# Side-chain replacements in a minibinder against a HicB-like antitoxin

The target was a HicB-like antitoxin of toxin-antitoxin system domain-containing protein from Bacillota, possibly a single domain of it.

Target sequence: MRKLTYLAVFEPTETGYSVYFPDLPGCVSYGEDYEEAQKQAAEALGLHVYGMEKDGDEIPIPSKVPQVDPKTASGYLVSPVTVFPDLVRNELDNRAVKTNLTIPAWLKELAEAQGVNYSKVFQAALMDYLGISQTPRQKP

Starting binder: SRLERAARRQEALAPRLDGRTSRLARVDVSVDGDGRPVRVPLLVPRSASPAAVRRVAELFVRTVLARAR

Every structure and every effect on binding described here was computed, not measured in an experiment.

## Binder loops and the second helix

Round 1 changed binder Arg20 to Lys, in a loop where the arginine lay against target Glu91 and formed a salt bridge with it. The modelled interface improved, and this design became the running best. Lysine kept the positive charge but held no steady contact with the target, so the contacts did not explain the gain.

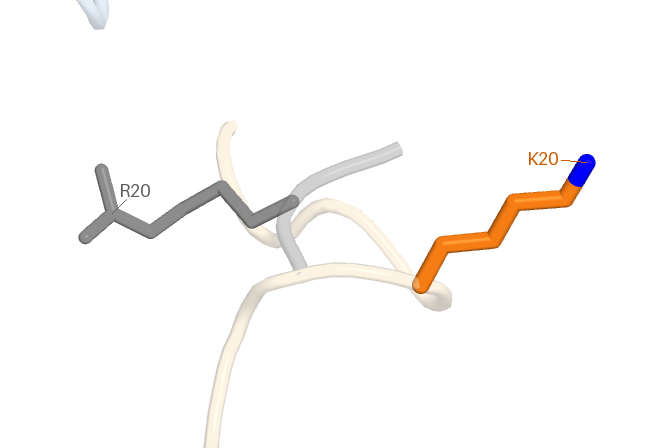
Arg20 to Lys, with the old binder overlaid on the new pose, the old side chain gray and the new one orange; target residues, blue in these close-ups, are too distant to be drawn here. These views use one predicted model apiece and draw its polar contacts as dashes; some don't hold up in repeat predictions, and the text doesn't count them.

In round 2, the replacement was Ala66 to Pro, at a loop position that grazed target Asp69. Predicted binding was essentially unchanged, and the running best stood. Proline made no lasting contact, and binder Arg62 lost its hydrogen bond to the backbone of target Lys71, apparently at little cost.

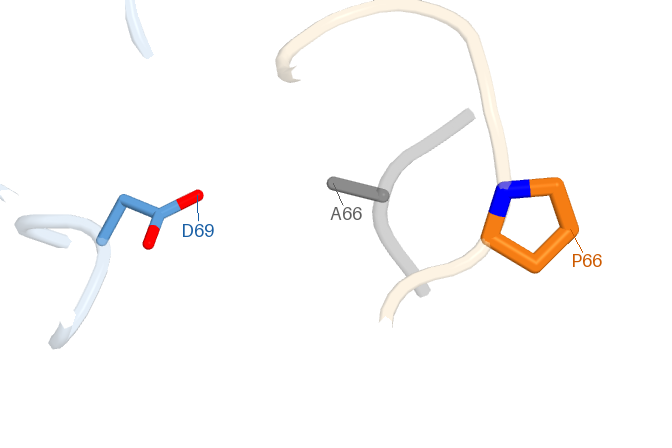
Ala66 to Pro, shown with target Asp69.

Round 3 took Val56 to Ala in the second helix, where valine rested on the target strand residues Val28 and Tyr30. The change was computed to be neutral and was not kept. Alanine only brushed target Val28, and binder Arg55, Leu59 and Phe60 lost some packing, suggesting that this patch tolerated a little loosening.

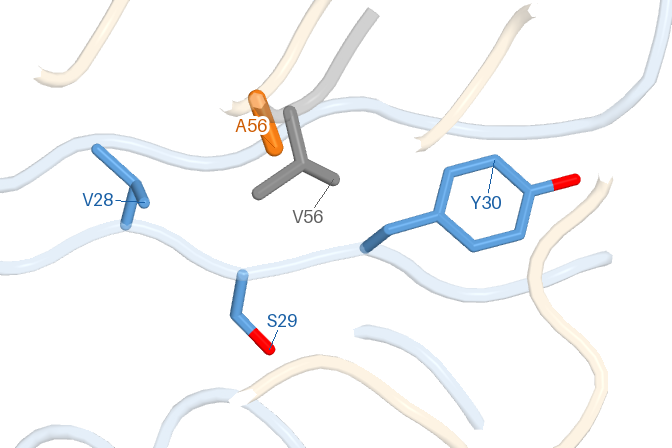
Val56 to Ala, shown with target Val28, Ser29 and Tyr30.

Round 4 returned to the loop beside target Asp69 with Ala66 to Asn. The modelled interface neither improved nor deteriorated, and alanine stayed. Asparagine lightly touched target Asp69 and Lys71. Together with the proline result, this suggested a peripheral position with little influence.

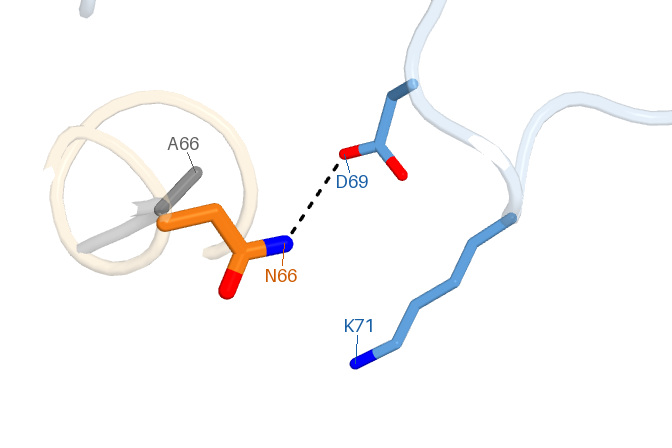
Ala66 to Asn, shown with target Asp69 and Lys71.

## The binder's first helix and first strand

Round 5 changed Arg9 to Glu in the first helix. Arginine lay across target Gly51 and Met52 and formed salt bridges with target Asp55 and Asp57. Predicted binding was much weaker, and the replacement was dropped. Glutamate lost the packing and put a negative charge near both aspartates, probably turning attraction into repulsion.

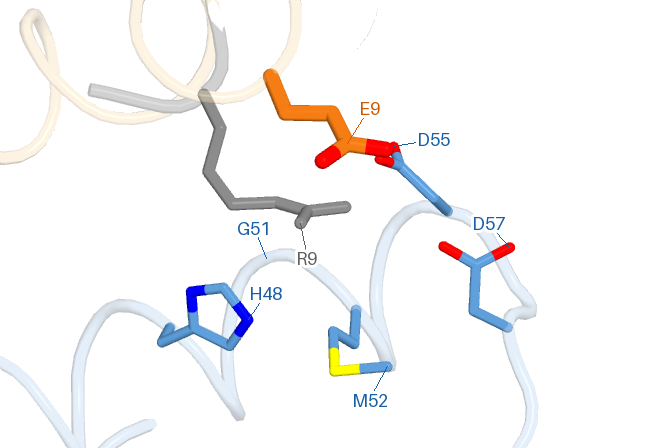
Arg9 to Glu, shown with target His48, Gly51, Met52, Asp55 and Asp57.

Leu24 to Met followed in round 6, at a first-strand position touching Glu43 and Ala44 on a target helix. The design was predicted to bind about as well as the running best, which remained in place. Methionine kept both contacts and also reached target Leu47, so either hydrophobic side chain seemed adequate.

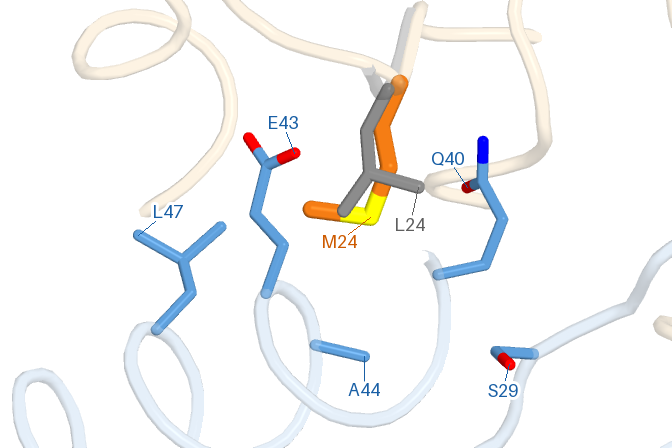
Leu24 to Met, shown with target Ser29, Gln40, Glu43, Ala44 and Leu47.

Round 7 tested the neighboring Arg23 to Lys. Arginine leaned on target Gln40 and the like-charged Lys39, while its backbone hydrogen-bonded to target Glu43. Predicted binding hardly moved, and arginine was retained. Lysine exchanged those contacts for a salt bridge with target Glu36, apparently an even trade.

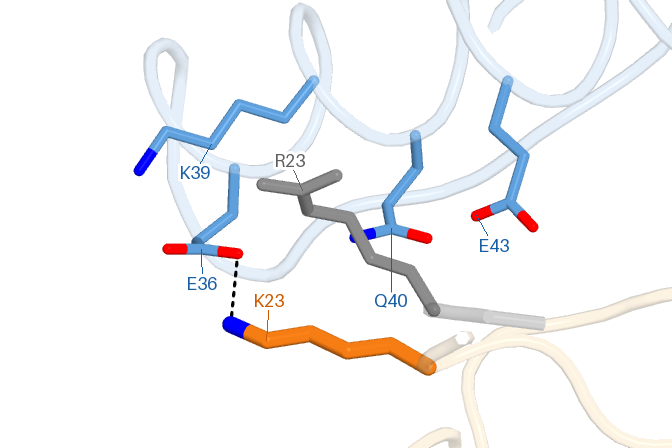
Arg23 to Lys, shown with target Glu36, Lys39, Gln40 and Glu43.

## The second helix against the target's strands

In round 8, Leu59 to Ser altered a second-helix residue nestled against target Ser18, Val19, Tyr20 and Val28. The modelled interface deteriorated sharply, so leucine stayed. Serine touched only target Val28. A small polar side chain probably left bare a largely hydrophobic surface that leucine had covered.

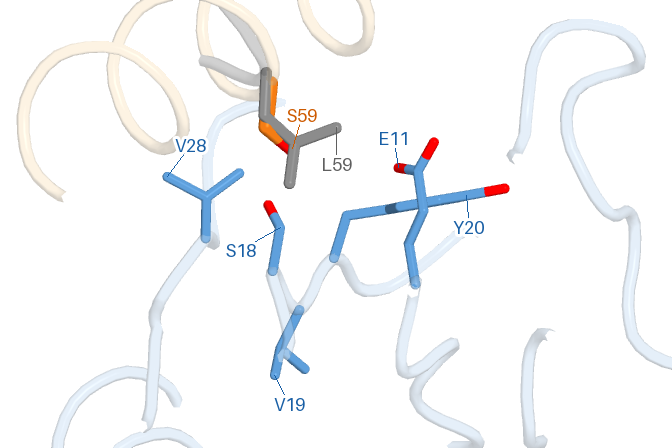
Leu59 to Ser, shown with target Glu11, Ser18, Val19, Tyr20 and Val28.

Round 9 changed the adjacent Phe60 to Val, where the aromatic ring lay on target Gly26 and Val28. This was computed to be highly unfavorable and was discarded. The binder could not be placed reliably on the target, so its new contacts were unknown. Glycine leaves room for a broad ring to approach the backbone, and valine may have been too short to fill that space.

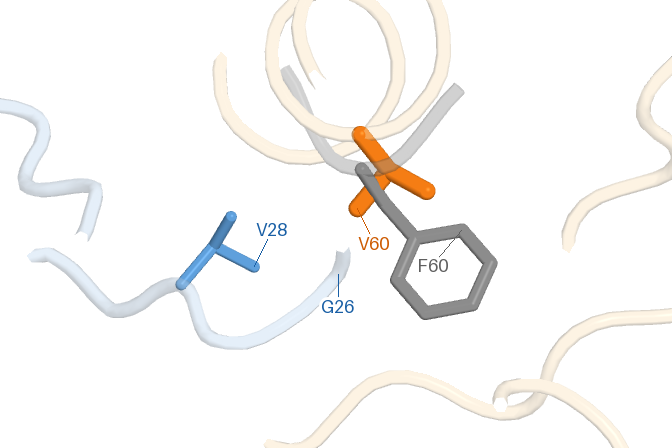
Phe60 to Val, shown with target Gly26 and Val28.

Round 10 introduced Ala52 to Arg, earlier in the same helix, where the methyl group sat against target Tyr30. The design was predicted to bind far worse and was set aside. Arginine touched target Tyr30 and Thr13 and hydrogen-bonded to target Thr13 and Thr15. However, binder Leu59 lost contact with target Val19, and binder Arg62 lost its bond to the target Lys71 backbone. The added bulk may have disturbed the seating of the helix.

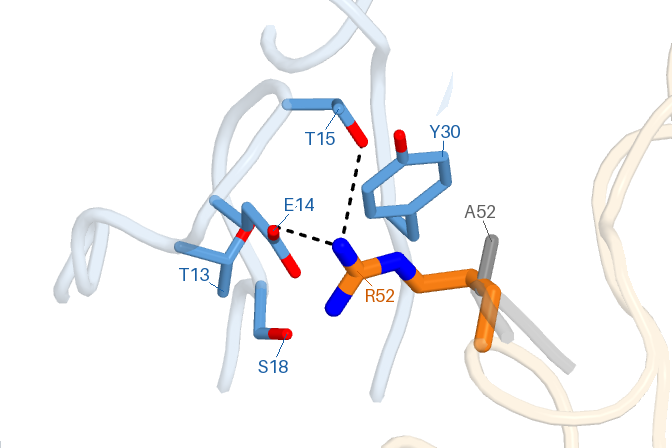
Ala52 to Arg, shown with target Thr13, Glu14, Thr15, Ser18 and Tyr30.

The same alanine, facing target Tyr30, was replaced in round 11 by Ala52 to Tyr. Predicted binding was far weaker, leaving the running best unchanged. The new tyrosine lay against target Tyr30 and hydrogen-bonded to its backbone, but distant hydrogen bonds disappeared, from binder Arg16 to the target Leu92 backbone and from binder Ser22 to target Glu43. The similar results with chemically different large residues suggested that size mattered more here than added hydrogen bonds.

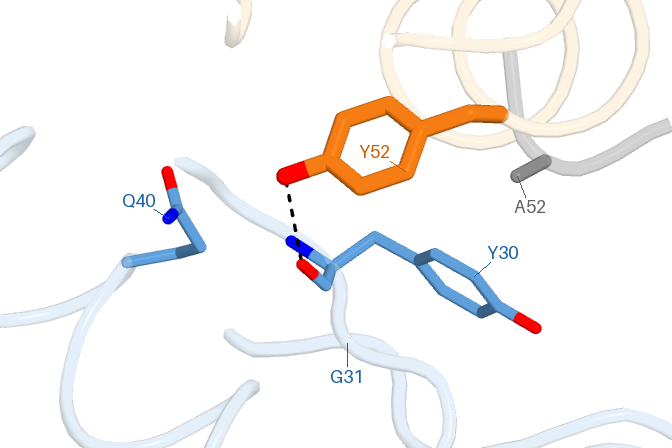
Ala52 to Tyr, shown with target Tyr30, Gly31 and Gln40.

## Binder loops and the second strand

Round 12 changed Val31 to Pro, in a loop position with no persistent target contact. The replacement was computed to be favorable and joined Lys20 in the running best. Proline also stayed clear of the target. Elsewhere, binder Arg16, Leu17 and Thr21 gained packing against target Leu92, Leu47 and Glu43, respectively, while binder Arg23 and Leu24 lost contacts. Proline restricts the backbone and may have acted indirectly through the shape of the loop.

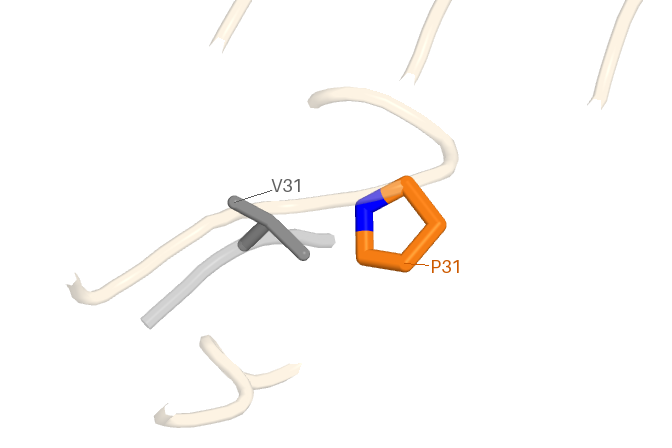
Val31 to Pro, with the old binder overlaid on the new pose and no target residue near enough to be drawn.

In round 13, Pro45 to Asn altered a second-strand residue resting on target Tyr30 and Gln40. The modelled interface held level, and proline was kept. Asparagine touched only target Gln40. Meanwhile, binder Lys20 formed a salt bridge with target Glu91 and binder Thr21 hydrogen-bonded to target Gln40, possibly offsetting the lost packing.

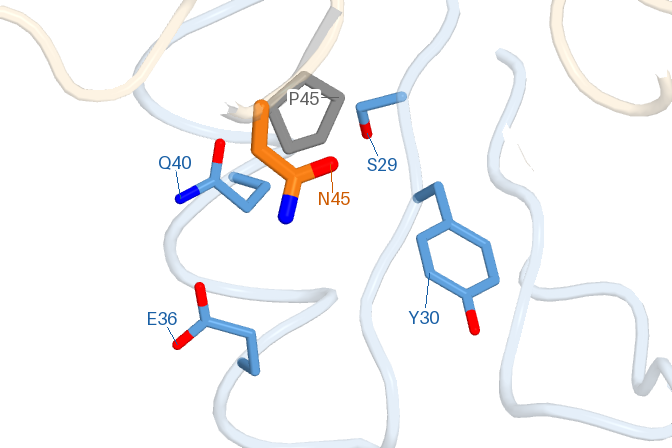
Pro45 to Asn, shown with target Ser29, Tyr30, Glu36 and Gln40.

Round 14 tested Ser49 to Thr, at a loop position that did not steadily touch the target. Predicted binding was stronger, and threonine entered the running best alongside Lys20 and Pro31. It made no stable contact itself. Binder Lys20 gained a salt bridge with target Glu91, and binder Thr21 a hydrogen bond to target Gln40. Both had also appeared in round 13 without benefit, so the cause remained unclear.

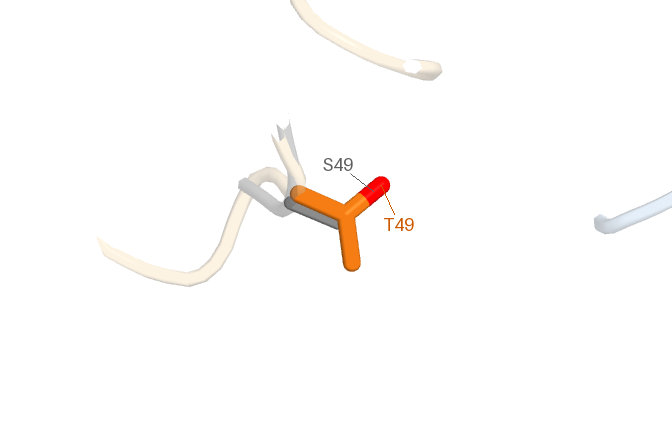
Ser49 to Thr, with no target residue near enough to be drawn.

## Both binder helices and the second strand

Round 15 changed Arg62 to Trp in the second helix. Arginine formed salt bridges with target Glu11 and Asp69, lay against target Lys71 and hydrogen-bonded to its backbone. The design was predicted to bind worse and was not adopted. The pose shifted, with tryptophan lying against target Tyr20 and the stretch from Gln67 to Pro70. This packing apparently did not make up for the lost charge pairing, which extended to binder Arg5 and Lys20.

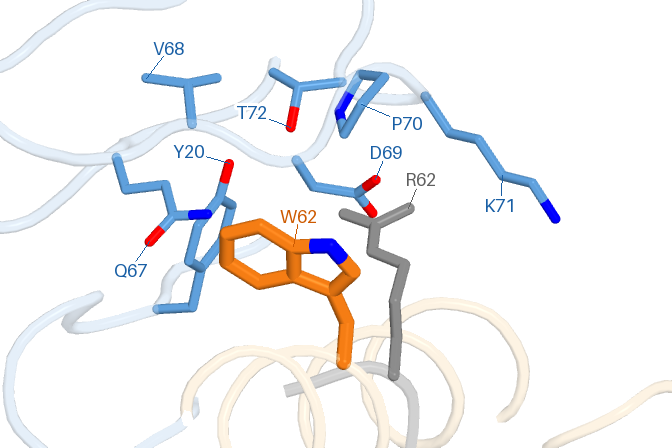
Arg62 to Trp, shown with target Tyr20, Gln67, Val68, Asp69, Pro70, Lys71 and Thr72.

Round 16 revisited the ring covering target Gly26 and Val28 with Phe60 to Glu. The modelled interface deteriorated, and phenylalanine stayed. Glutamate still reached target Gly26 but no longer touched Val28. It cost less than valine had, though on a different running best, so hydrophobicity alone seemed insufficient and reach probably mattered too.

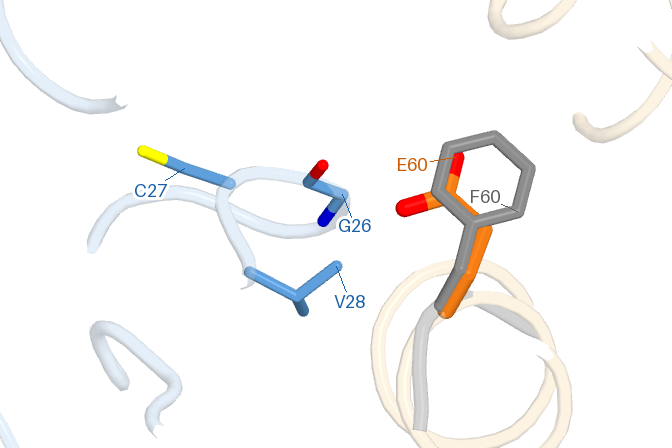
Phe60 to Glu, shown with target Gly26, Cys27 and Val28.

In round 17, binder Leu43 to Tyr changed a second-strand residue in contact with target Leu47. The replacement was computed to be strongly unfavorable and was dropped. Tyrosine found no stable contact, and the backbones of binder Thr21 and Ser22 lost their hydrogen bonds to target Glu43. The larger ring probably fitted poorly and displaced this neighboring segment.

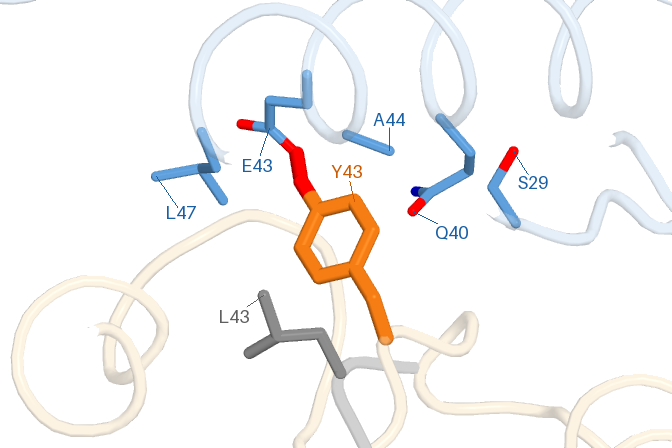
Leu43 to Tyr, shown with target Ser29, Gln40, Glu43, Ala44 and Leu47.

Round 18 took Val56 to Ile, where valine sat on target Val28 and Tyr30. Predicted binding stayed much the same, as did the running best. Isoleucine added contact with target Ser29, while binder Pro45 lost contact with target Tyr30. Taken with the alanine result, this suggested tolerance of modest size changes in either direction.

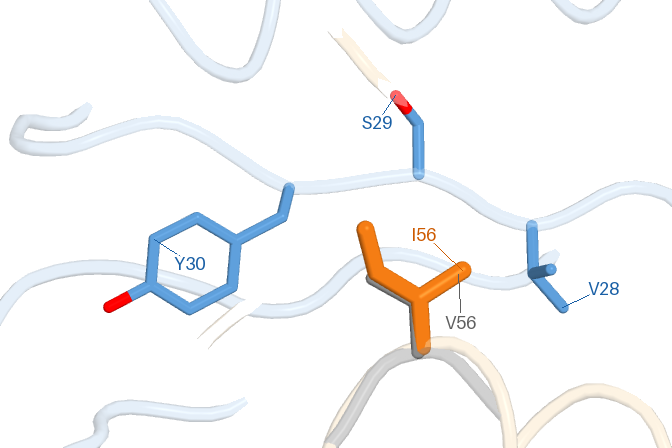
Val56 to Ile, shown with target Val28, Ser29 and Tyr30.

Round 19 changed Arg9 to Phe, at the position that covered target Gly51 and Met52 and paired with target Asp55 and Asp57. Predicted binding was weaker, and arginine remained. Phenylalanine kept the packing and added target His48, but the salt bridges were gone, as was the one between binder Arg5 and target Asp57. The loss was smaller than with glutamate, consistent with a preference for positive over neutral, and neutral over negative.

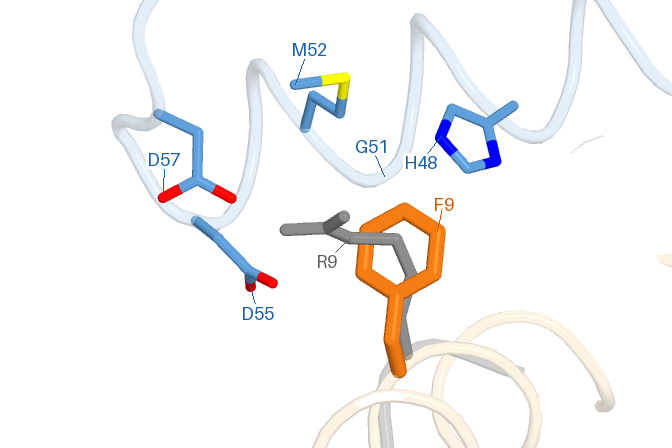
Arg9 to Phe, shown with target His48, Gly51, Met52, Asp55 and Asp57.

## The assembled interface

The best design overall came from round 14 and carried Arg20 to Lys, Val31 to Pro and Ser49 to Thr. It was predicted to bind far better than the starting binder, and its interface was modelled with confidence.

Final binder: SRLERAARRQEALAPRLDGKTSRLARVDVSPDGDGRPVRVPLLVPRSATPAAVRRVAELFVRTVLARAR

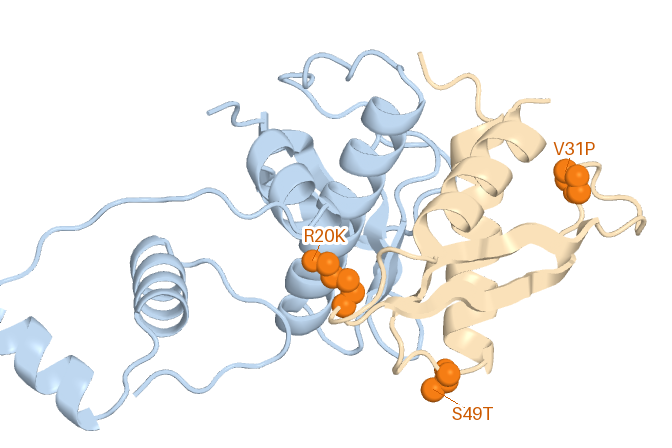
The whole final complex, with the target pale blue, the binder pale orange and the side chains that differ from the start as orange spheres.

The gains came from loop replacements with indirect or unexplained effects, while the losses showed which binder positions carried the interface. Against the target's strands and adjoining loop, the predictions favored a small residue at 52 facing Tyr30, a hydrophobic leucine at 59 over Tyr20 and Val28, and a broad aromatic ring at 60 over Gly26 and Val28. They also favored leucine at 43 against target Leu47, and positive charge at 9 for target Asp55 and Asp57 and at 62 for target Glu11 and Asp69. Binder positions 23, 24, 45, 56 and 66 tolerated the replacements tried.

The predictions argued against bulkier side chains at binder positions 43 and 52, a small polar one at 59, a short or acidic one at 60, and removing the positive charge at 9 or 62, above all reversing it at 9.